Researcher: A tryptophan on one of the target's helices lies against the binder, with lysine and arginine side chains nearby. The target is an HsdM-like protein from Pseudomonadota, possibly a single domain of it.

Its sequence is: MNVQLHNELKSDIWEIANRLRGPYRPPQYRLVMLPMVVLRRLDCVLEPTKDAVLKQYKKLTAQKMPRNAMERLLGKAADPSRQYPLYNTSPFTFAKLLGDAENIAPNLVSYINGFSPTARAIFDRFKFNDQIEKLDSSNRLFTIVKAMADVDLHPDRIDNLQMGYPPR

The starting design, a 73-residue minibinder, is: MMTRAEKELRRERLLDILIKIIDKIFDKFFKRYDNYFDDDGYGGSPDIDDVQDKFLYHLLPFLYPIEKILLNQ

Co-folded model of the target and the binder:
Amino acid sequence: MNVQLHNELKSDIWEIANRLRGPYRPPQYRLVMLPMVVLRRLDCVLEPTKDAVLKQYKKLTAQKMPRNAMERLLGKAADPSRQYPLYNTSPFTFAKLLGDAENIAPNLVSYINGFSPTARAIFDRFKFNDQIEKLDSSNRLFTIVKAMADVDLHPDRIDNLQMGYPPR
Amino acid sequence: MMTRAEKELRRERLLDILIKIIDKIFDKFFKRYDNYFDDDGYGGSPDIDDVQDKFLYHLLPFLYPIEKILLNQ
């Protein structure tokens, strides 16, 4: 990642984190920012094959495909090169979430629940649903999602999220 | 050589360790900013550029290991 792109991404992340002022204090900004950046990255990574995954999901569900086989086939539809399946079967993306501001909170929860099991488990570990509720009740959720949707984390722009100071 | 079940347990343990580490870092280095907007007098107002630099310095290095776990790399 070149220096200019790196600095642009850092500025984007901080600008969004600063919108948490009020309901959050700086020590708690990570409770939103880690899961949100990760979620947006997955949104970008999965975007090129999302429609194909949804078509495969409909087909396999109609065939009553066993769960383990369905997970493997959906993973292959998303990216045949991955060791473990990574996909999302909800109808949502960040772009589609913005189309219904009134229901942003339940729709975002549904989006997260549509991930393959390993990815869904990570958001459970973050306890991100608690933060979604807090952001929604403080009228911040839609604007945070909208701001994150403008951050371009597609792999053709950013190969990996190695930024700043990696651990030695 | 690790089995599939052993690899999955290692991934879960790595995520737990990362979350605990970042929780400790943020608690230790940002506690002085916990009352940033609750103090009416601002108690010598924190340097916002310093808060920004520390936040990014401590947050960004965790994104890569988390992405590796998520992308199975």
């Amino acid at each position: 990642m070149n220096v200019q792109l790196h600095n642009e991404l850092k500025s984007d992340i901080w600008e969004i984190a600063n919108r948490l002022r009020g309901p959050y204090r700086p020590p708690q900004y990570r409770l939103v920012m880690l899961p949100m950046v990760v979620l947006r990255r997955l949104d970008c990574v999965l975007e090129p094959t999302k429609d194909a995954v949804l078509k495969q999901y409909k087909k396999l569900t109609a065939q009553k495909m066993p769960r383990n086989a369905m997970e493997r086939l959906l993973g292959k539809a998303a990216d045949p090169s991955r060791q473990y399946p990574l996909y999302n079967t909800s109808p949502f993306t960040f772009a589609k979430l913005l189309g219904d501001a009134e229901n942003i909170a339940p729709n975002l929860v549904s989006y997260i629940n549509g991930f393959s099991p390993t990815a869904r488990a990570i958001f459970d570990r973050f306890k991100f649903n608690d933060q979604i509720e807090k952001l929604d009740s403080s009228n911040r959720l839609f604007t945070i999602v909208k701001a994150m949707a403008d951050v371009d984390l597609h792999p053709d722009r950013i190969d990996n999220l190695q930024m700043g100071y990696p651990p030695r | 050589m690790m089995t599939r079940a052993e690899k999955e347990l290692r991934r879960e343990r790595l995520l737990d360790i990362l979350i605990k580490i970042i929780d400790k870092i943020f608690d230790k280095f940002f506690k002085r900013y916990d009352n940033y907007f609750d103090d009416d007098g601002y108690g010598g107002s924190p340097d916002i550029d310093d808060v920004q630099d520390k936040f990014l310095y401590h947050l960004l290095p965790f994104l890569y290991p988390i992405e590796k776990i998520l992308l199975n790399q």

Modeller: Every structure here, and every gain, loss or lack of change, is a computed estimate rather than a measurement.

Researcher: What does Asp16Asn do to the binder?

Modeller: Computed binding goes down. Asp16, on the binder's first helix, forms a salt bridge with target Arg125, and with asparagine no reliable placement emerges. The shape is similar, so the lost charge is the likely cause.

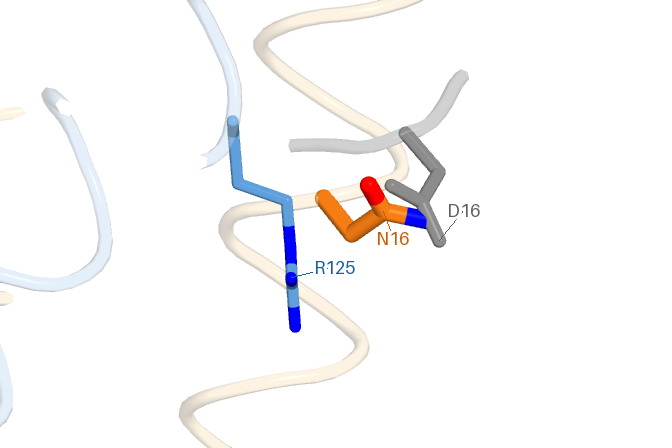
Asp16Asn near target Arg125, with the old side chain gray, the new one orange and target residues blue. The close-ups each come from a single predicted structure, whose polar contacts are dashed; the text follows the consensus of the predictions, so the two can differ.

Researcher: And Phe30Thr, on the same helix?

Modeller: The modelled interface is about as good as before. Threonine still touches target Pro27, and binder Phe29 now reaches it too, while some other contacts lapse. The ring seems dispensable in this arrangement. The starting design remains the reference.

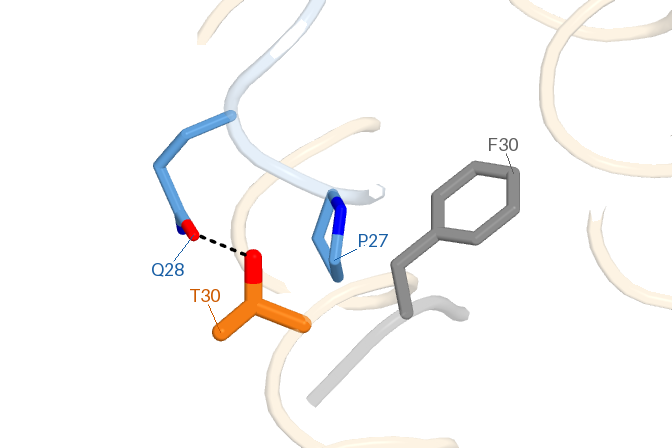
Phe30Thr with target Pro27 and Gln28.

Researcher: What about Ile66Trp, on the second helix?

Modeller: It is predicted to destabilize the complex. Ile66 nestles among target Leu34, Val38 and Phe126, whereas the mutant has no dependable binding geometry. Tryptophan is probably too bulky for that hydrophobic patch.

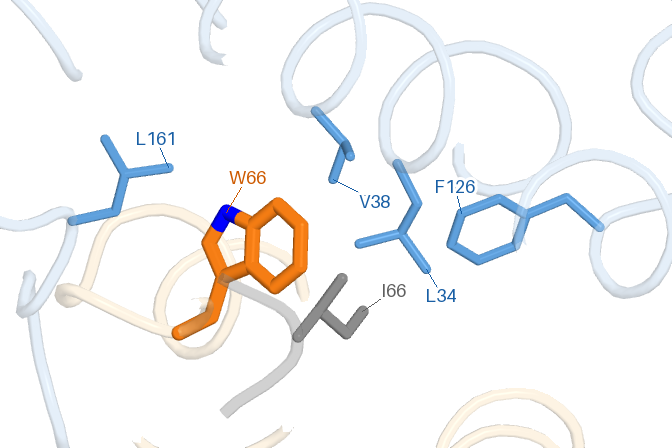
Ile66Trp laid onto the earlier design's pose, with target Leu34, Val38, Phe126 and Leu161.

Researcher: How does Glu67Lys fare, next door?

Modeller: The modelled interface deteriorates. Glu67 pairs with target Arg41 and hydrogen-bonds to the backbone of target Leu161. The mutant's position is uncertain, but lysine would presumably replace that attraction with repulsion.

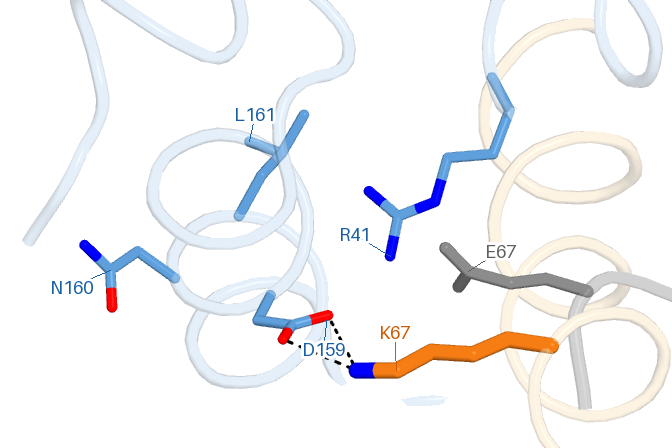
Glu67Lys with target Arg41, Asp159, Asn160 and Leu161.

Researcher: What happens with Phe26Glu + Phe37Asp?

Modeller: Computed binding holds roughly level. On the first helix, Phe26 lies against target Pro27 and Arg30; glutamate instead makes a salt bridge with Arg30. Asp37 gives up the phenylalanine's contact with target Arg21. The binder also moves, losing the bridge from its Glu12 to target Arg125. Gains and losses may cancel, and neither mutation is kept.

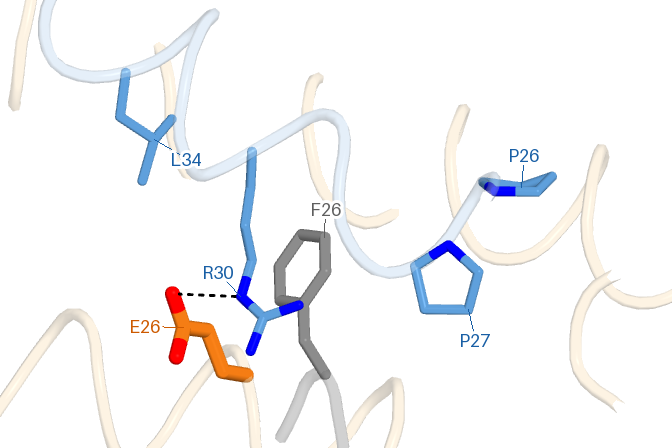
Phe26Glu with target Pro26, Pro27, Arg30 and Leu34.

Researcher: And Gln52Lys?

Modeller: Computed binding goes up. Gln52, on the second helix, touches the target's tryptophan, Trp14. Lysine keeps that contact and also lies along target Lys10. Its long, positively tipped chain may suit the aromatic ring, though the binder settles differently, so the benefit may not be local. This becomes the best design so far, and its contacts are the new baseline.

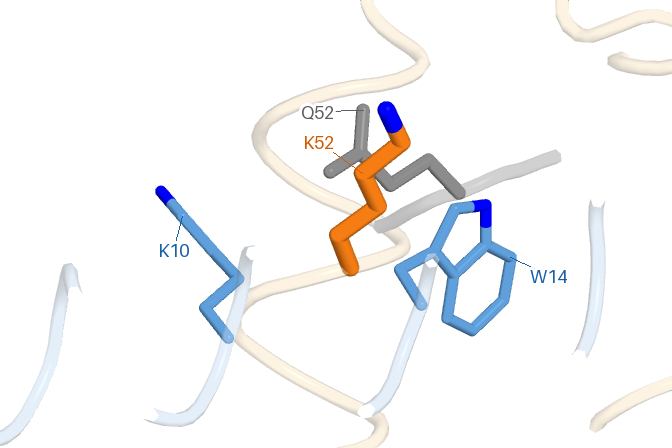
Gln52Lys with target Lys10 and Trp14.

Researcher: What does Phe26Met + Ile66Val do on that background?

Modeller: The pair is predicted to stabilize the complex. Met26 meets target Arg30 and Leu34, as the phenylalanine now does, and Val66, like isoleucine, only grazes target Val38 and Ile122. Elsewhere, binder Phe62 gains contact with target Leu34 and Val38, and binder Tyr57 with target His6. Slimmer side chains may let the helices seat better, but neither mutation can be credited alone. Both carry forward.

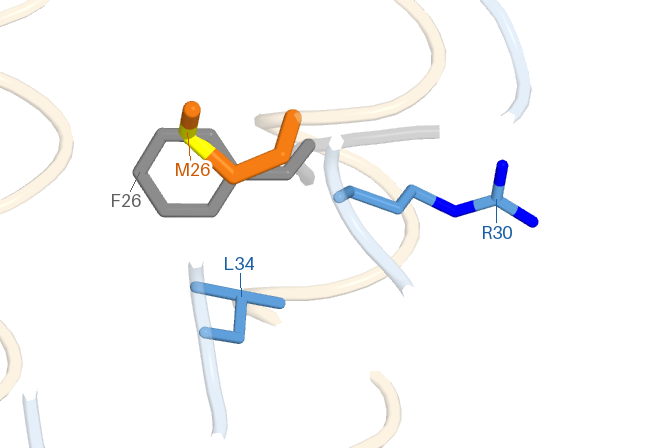
Phe26Met with target Arg30 and Leu34.

Researcher: How about Arg11Met?

Modeller: The modelled interface is essentially unchanged. Arg11, early in the first helix, touches target Tyr84 and hydrogen-bonds to target Thr118. Methionine keeps only a nonpolar contact with Thr118, suggesting that the hydrogen bond matters little. Arginine stays.

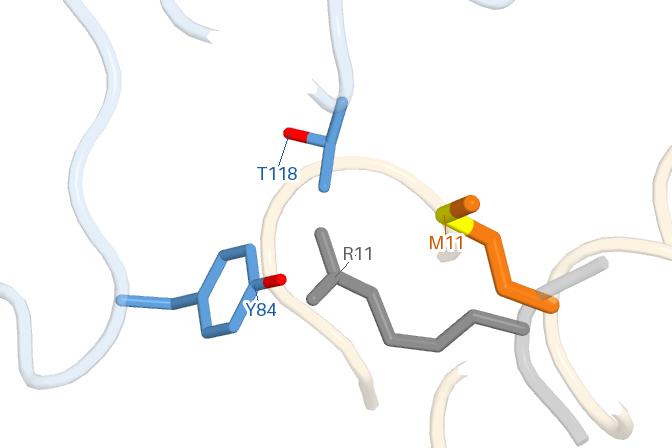
Arg11Met with target Tyr84 and Thr118.

Researcher: And Phe29Met?

Modeller: Computed binding goes down sharply. Phe29, on the first helix, merely brushes target Trp14, and methionine has no consistent partner, which hardly explains such a loss. The binder does shift, pulling its Asp23 and Phe30 out of their packing with target Arg30. Perhaps the ring supports the binder's own shape.

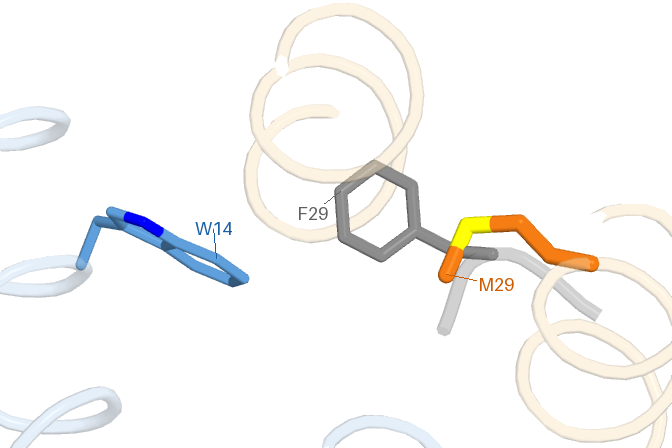
Phe29Met with target Trp14.

Researcher: What does Phe30Tyr give?

Modeller: The modelled interface deteriorates badly. In the best design so far, Phe30 sits against target Pro26, Tyr29 and Arg30. Tyrosine instead contacts target Arg25 and Pro27, hydrogen-bonding to Arg25, and the displaced binder loses the contact between its Met26 and target Leu34. The hydroxyl may not fit the ring's original niche. The smaller threonine was tolerated, though in an earlier arrangement.

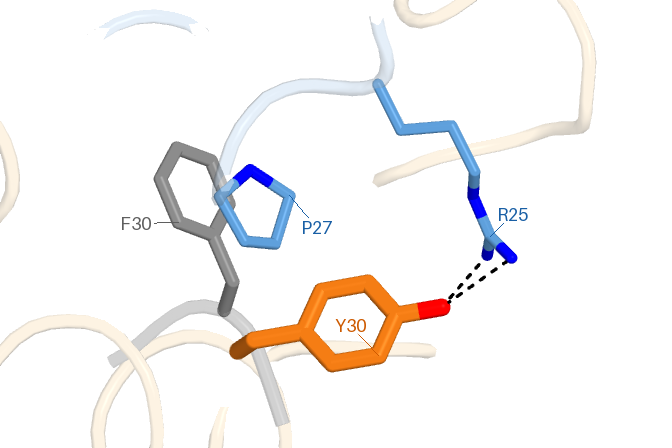
Phe30Tyr with target Arg25 and Pro27, the old binder laid onto the new pose.

Researcher: What about Leu59Asn + Gln73Asn?

Modeller: Together they are predicted to destabilize the complex severely, leaving no trustworthy placement. Leu59, on the second helix, rests against target Ile13 and Val37, while Gln73, at the binder's tail, has no regular partner. A polar amide among hydrophobic residues is the likelier culprit, though the mutations are not separated.

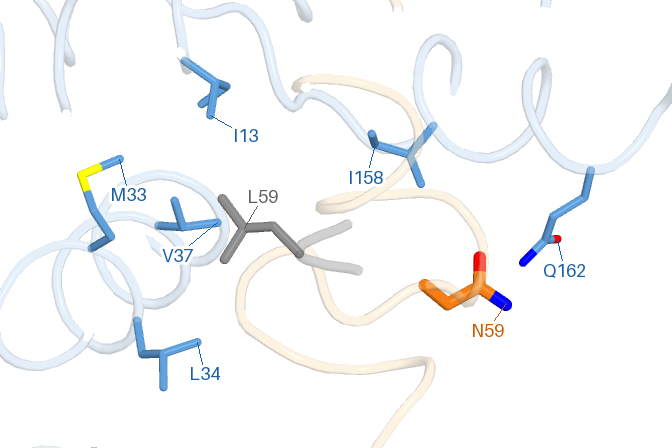
Leu59Asn laid onto the earlier design's pose, with target Ile13, Met33, Leu34, Val37, Ile158 and Gln162.

Researcher: And Leu71Lys?

Modeller: The modelled interface improves. At the end of the second helix, lysine touches target Arg82 and Leu86, just as leucine does. It also puts a positive charge near Arg82, and binder Arg11 loses its hydrogen bond to target Thr118, so the contacts don't account for the gain. The mutation joins the best design so far.

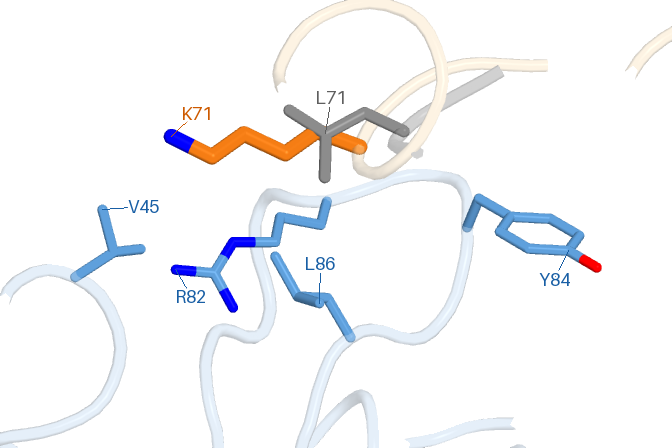
Leu71Lys with target Val45, Arg82, Tyr84 and Leu86.

Researcher: How does Phe30Trp + Leu70Tyr turn out?

Modeller: Computed binding goes down steeply, and the docking becomes unreliable. Phe30 occupies its niche by target Pro26, Tyr29 and Arg30, while Leu70, on the second helix, is surrounded by target Leu42, Leu86, Thr118, Ala119 and Ile122. Both replacements add bulk, so crowding at either site could be responsible.

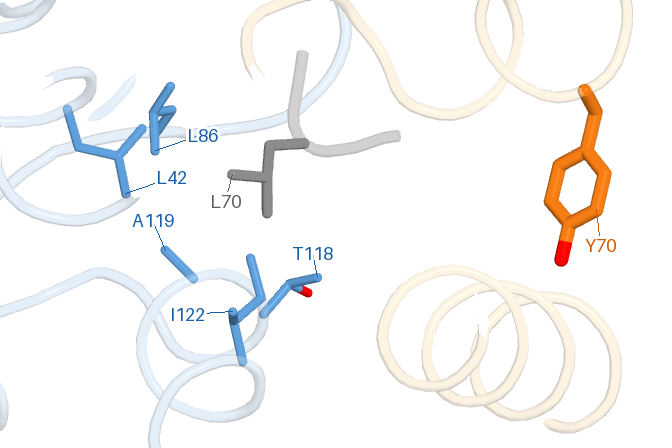
Leu70Tyr laid onto the earlier design's pose, with target Leu42, Leu86, Thr118, Ala119 and Ile122.

Researcher: And Phe62Arg?

Modeller: It is predicted to destabilize the complex greatly. Phe62, on the second helix, covers target Leu34, and with arginine the binder finds no convincing position. Burying a charge against this greasy surface is probably costly.

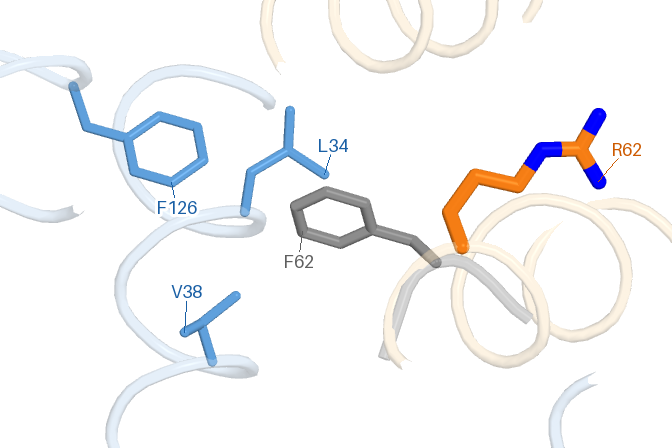
Phe62Arg with target Leu34, Val38 and Phe126.

Researcher: What does Phe37Lys + Tyr57His do?

Modeller: The modelled interface deteriorates drastically, with no clear bound arrangement. Binder Phe37 now lies among target Trp14, Pro26 and Tyr29, its backbone hydrogen-bonded to target Arg21. Binder Tyr57, on the second helix, hydrogen-bonds to target His6 and touches target Pro166 and Pro167. Losing either ring's packing could hurt, and lysine might repel Arg21. Aspartate at 37 was tolerated alongside Phe26Glu, but the phenylalanine was less engaged then.

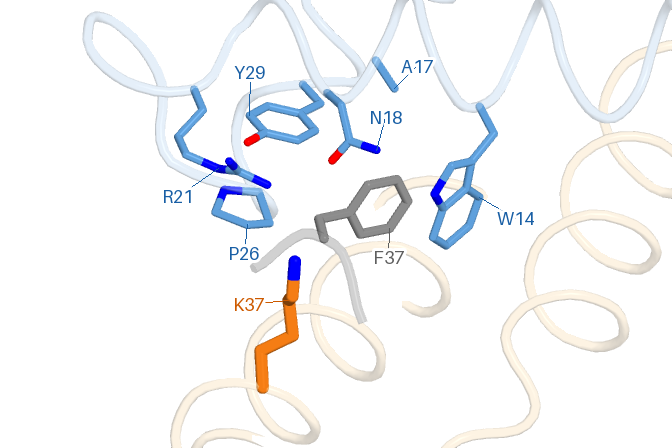
Phe37Lys laid onto the earlier design's pose, with target Trp14, Ala17, Asn18, Arg21, Pro26 and Tyr29.

Researcher: Which design comes out best overall?

Modeller: The one carrying Phe26Met + Gln52Lys + Ile66Val + Leu71Lys. Its computed binding is far above the starting design's, and its interface is predicted with confidence.

Its sequence is: MMTRAEKELRRERLLDILIKIIDKIMDKFFKRYDNYFDDDGYGGSPDIDDVKDKFLYHLLPFLYPVEKILKNQ

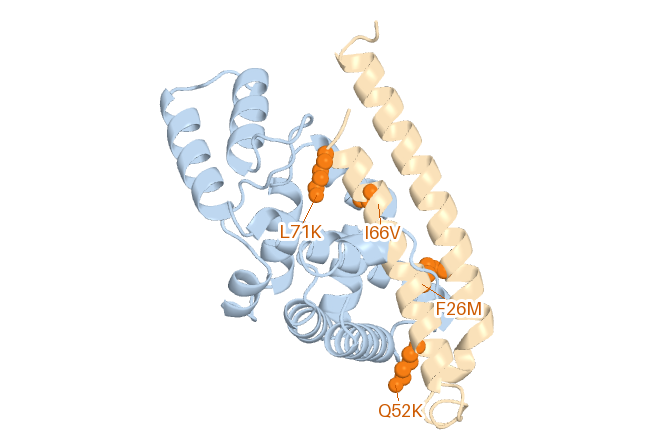
The final complex, with the target pale blue, the binder pale orange and side chains that differ from the start as orange spheres.

Researcher: So what does this target want from a binder?

Modeller: The predictions favor a hydrophobic center bordered by acidic residues. Binder Leu59, Phe62, Leu63 and Leu70 cover the nonpolar surface running through target Leu34, Val37, Val38 and Leu42. Around target Trp14, they favor binder Phe37, Phe55 and Lys52, with Tyr57 reaching toward target His6.

At the edges, binder Glu67 pairs with target Arg41, Asp23 and Asp27 with target Arg30, and Glu12 with target Arg125. Binder Asp16 is also worth keeping acidic, although its salt bridge is absent from the final model. Methionine at binder position 26 and valine at 66 are favored as a pair, as is lysine at 71 on its own, while 11 is more forgiving.

The predictions argue against neutralizing Asp16, reversing the charge at 67, putting polar or charged groups in the hydrophobic center, and enlarging positions 30 or 66, and possibly 70. They also favor keeping Phe29, even though it makes little contact with the target.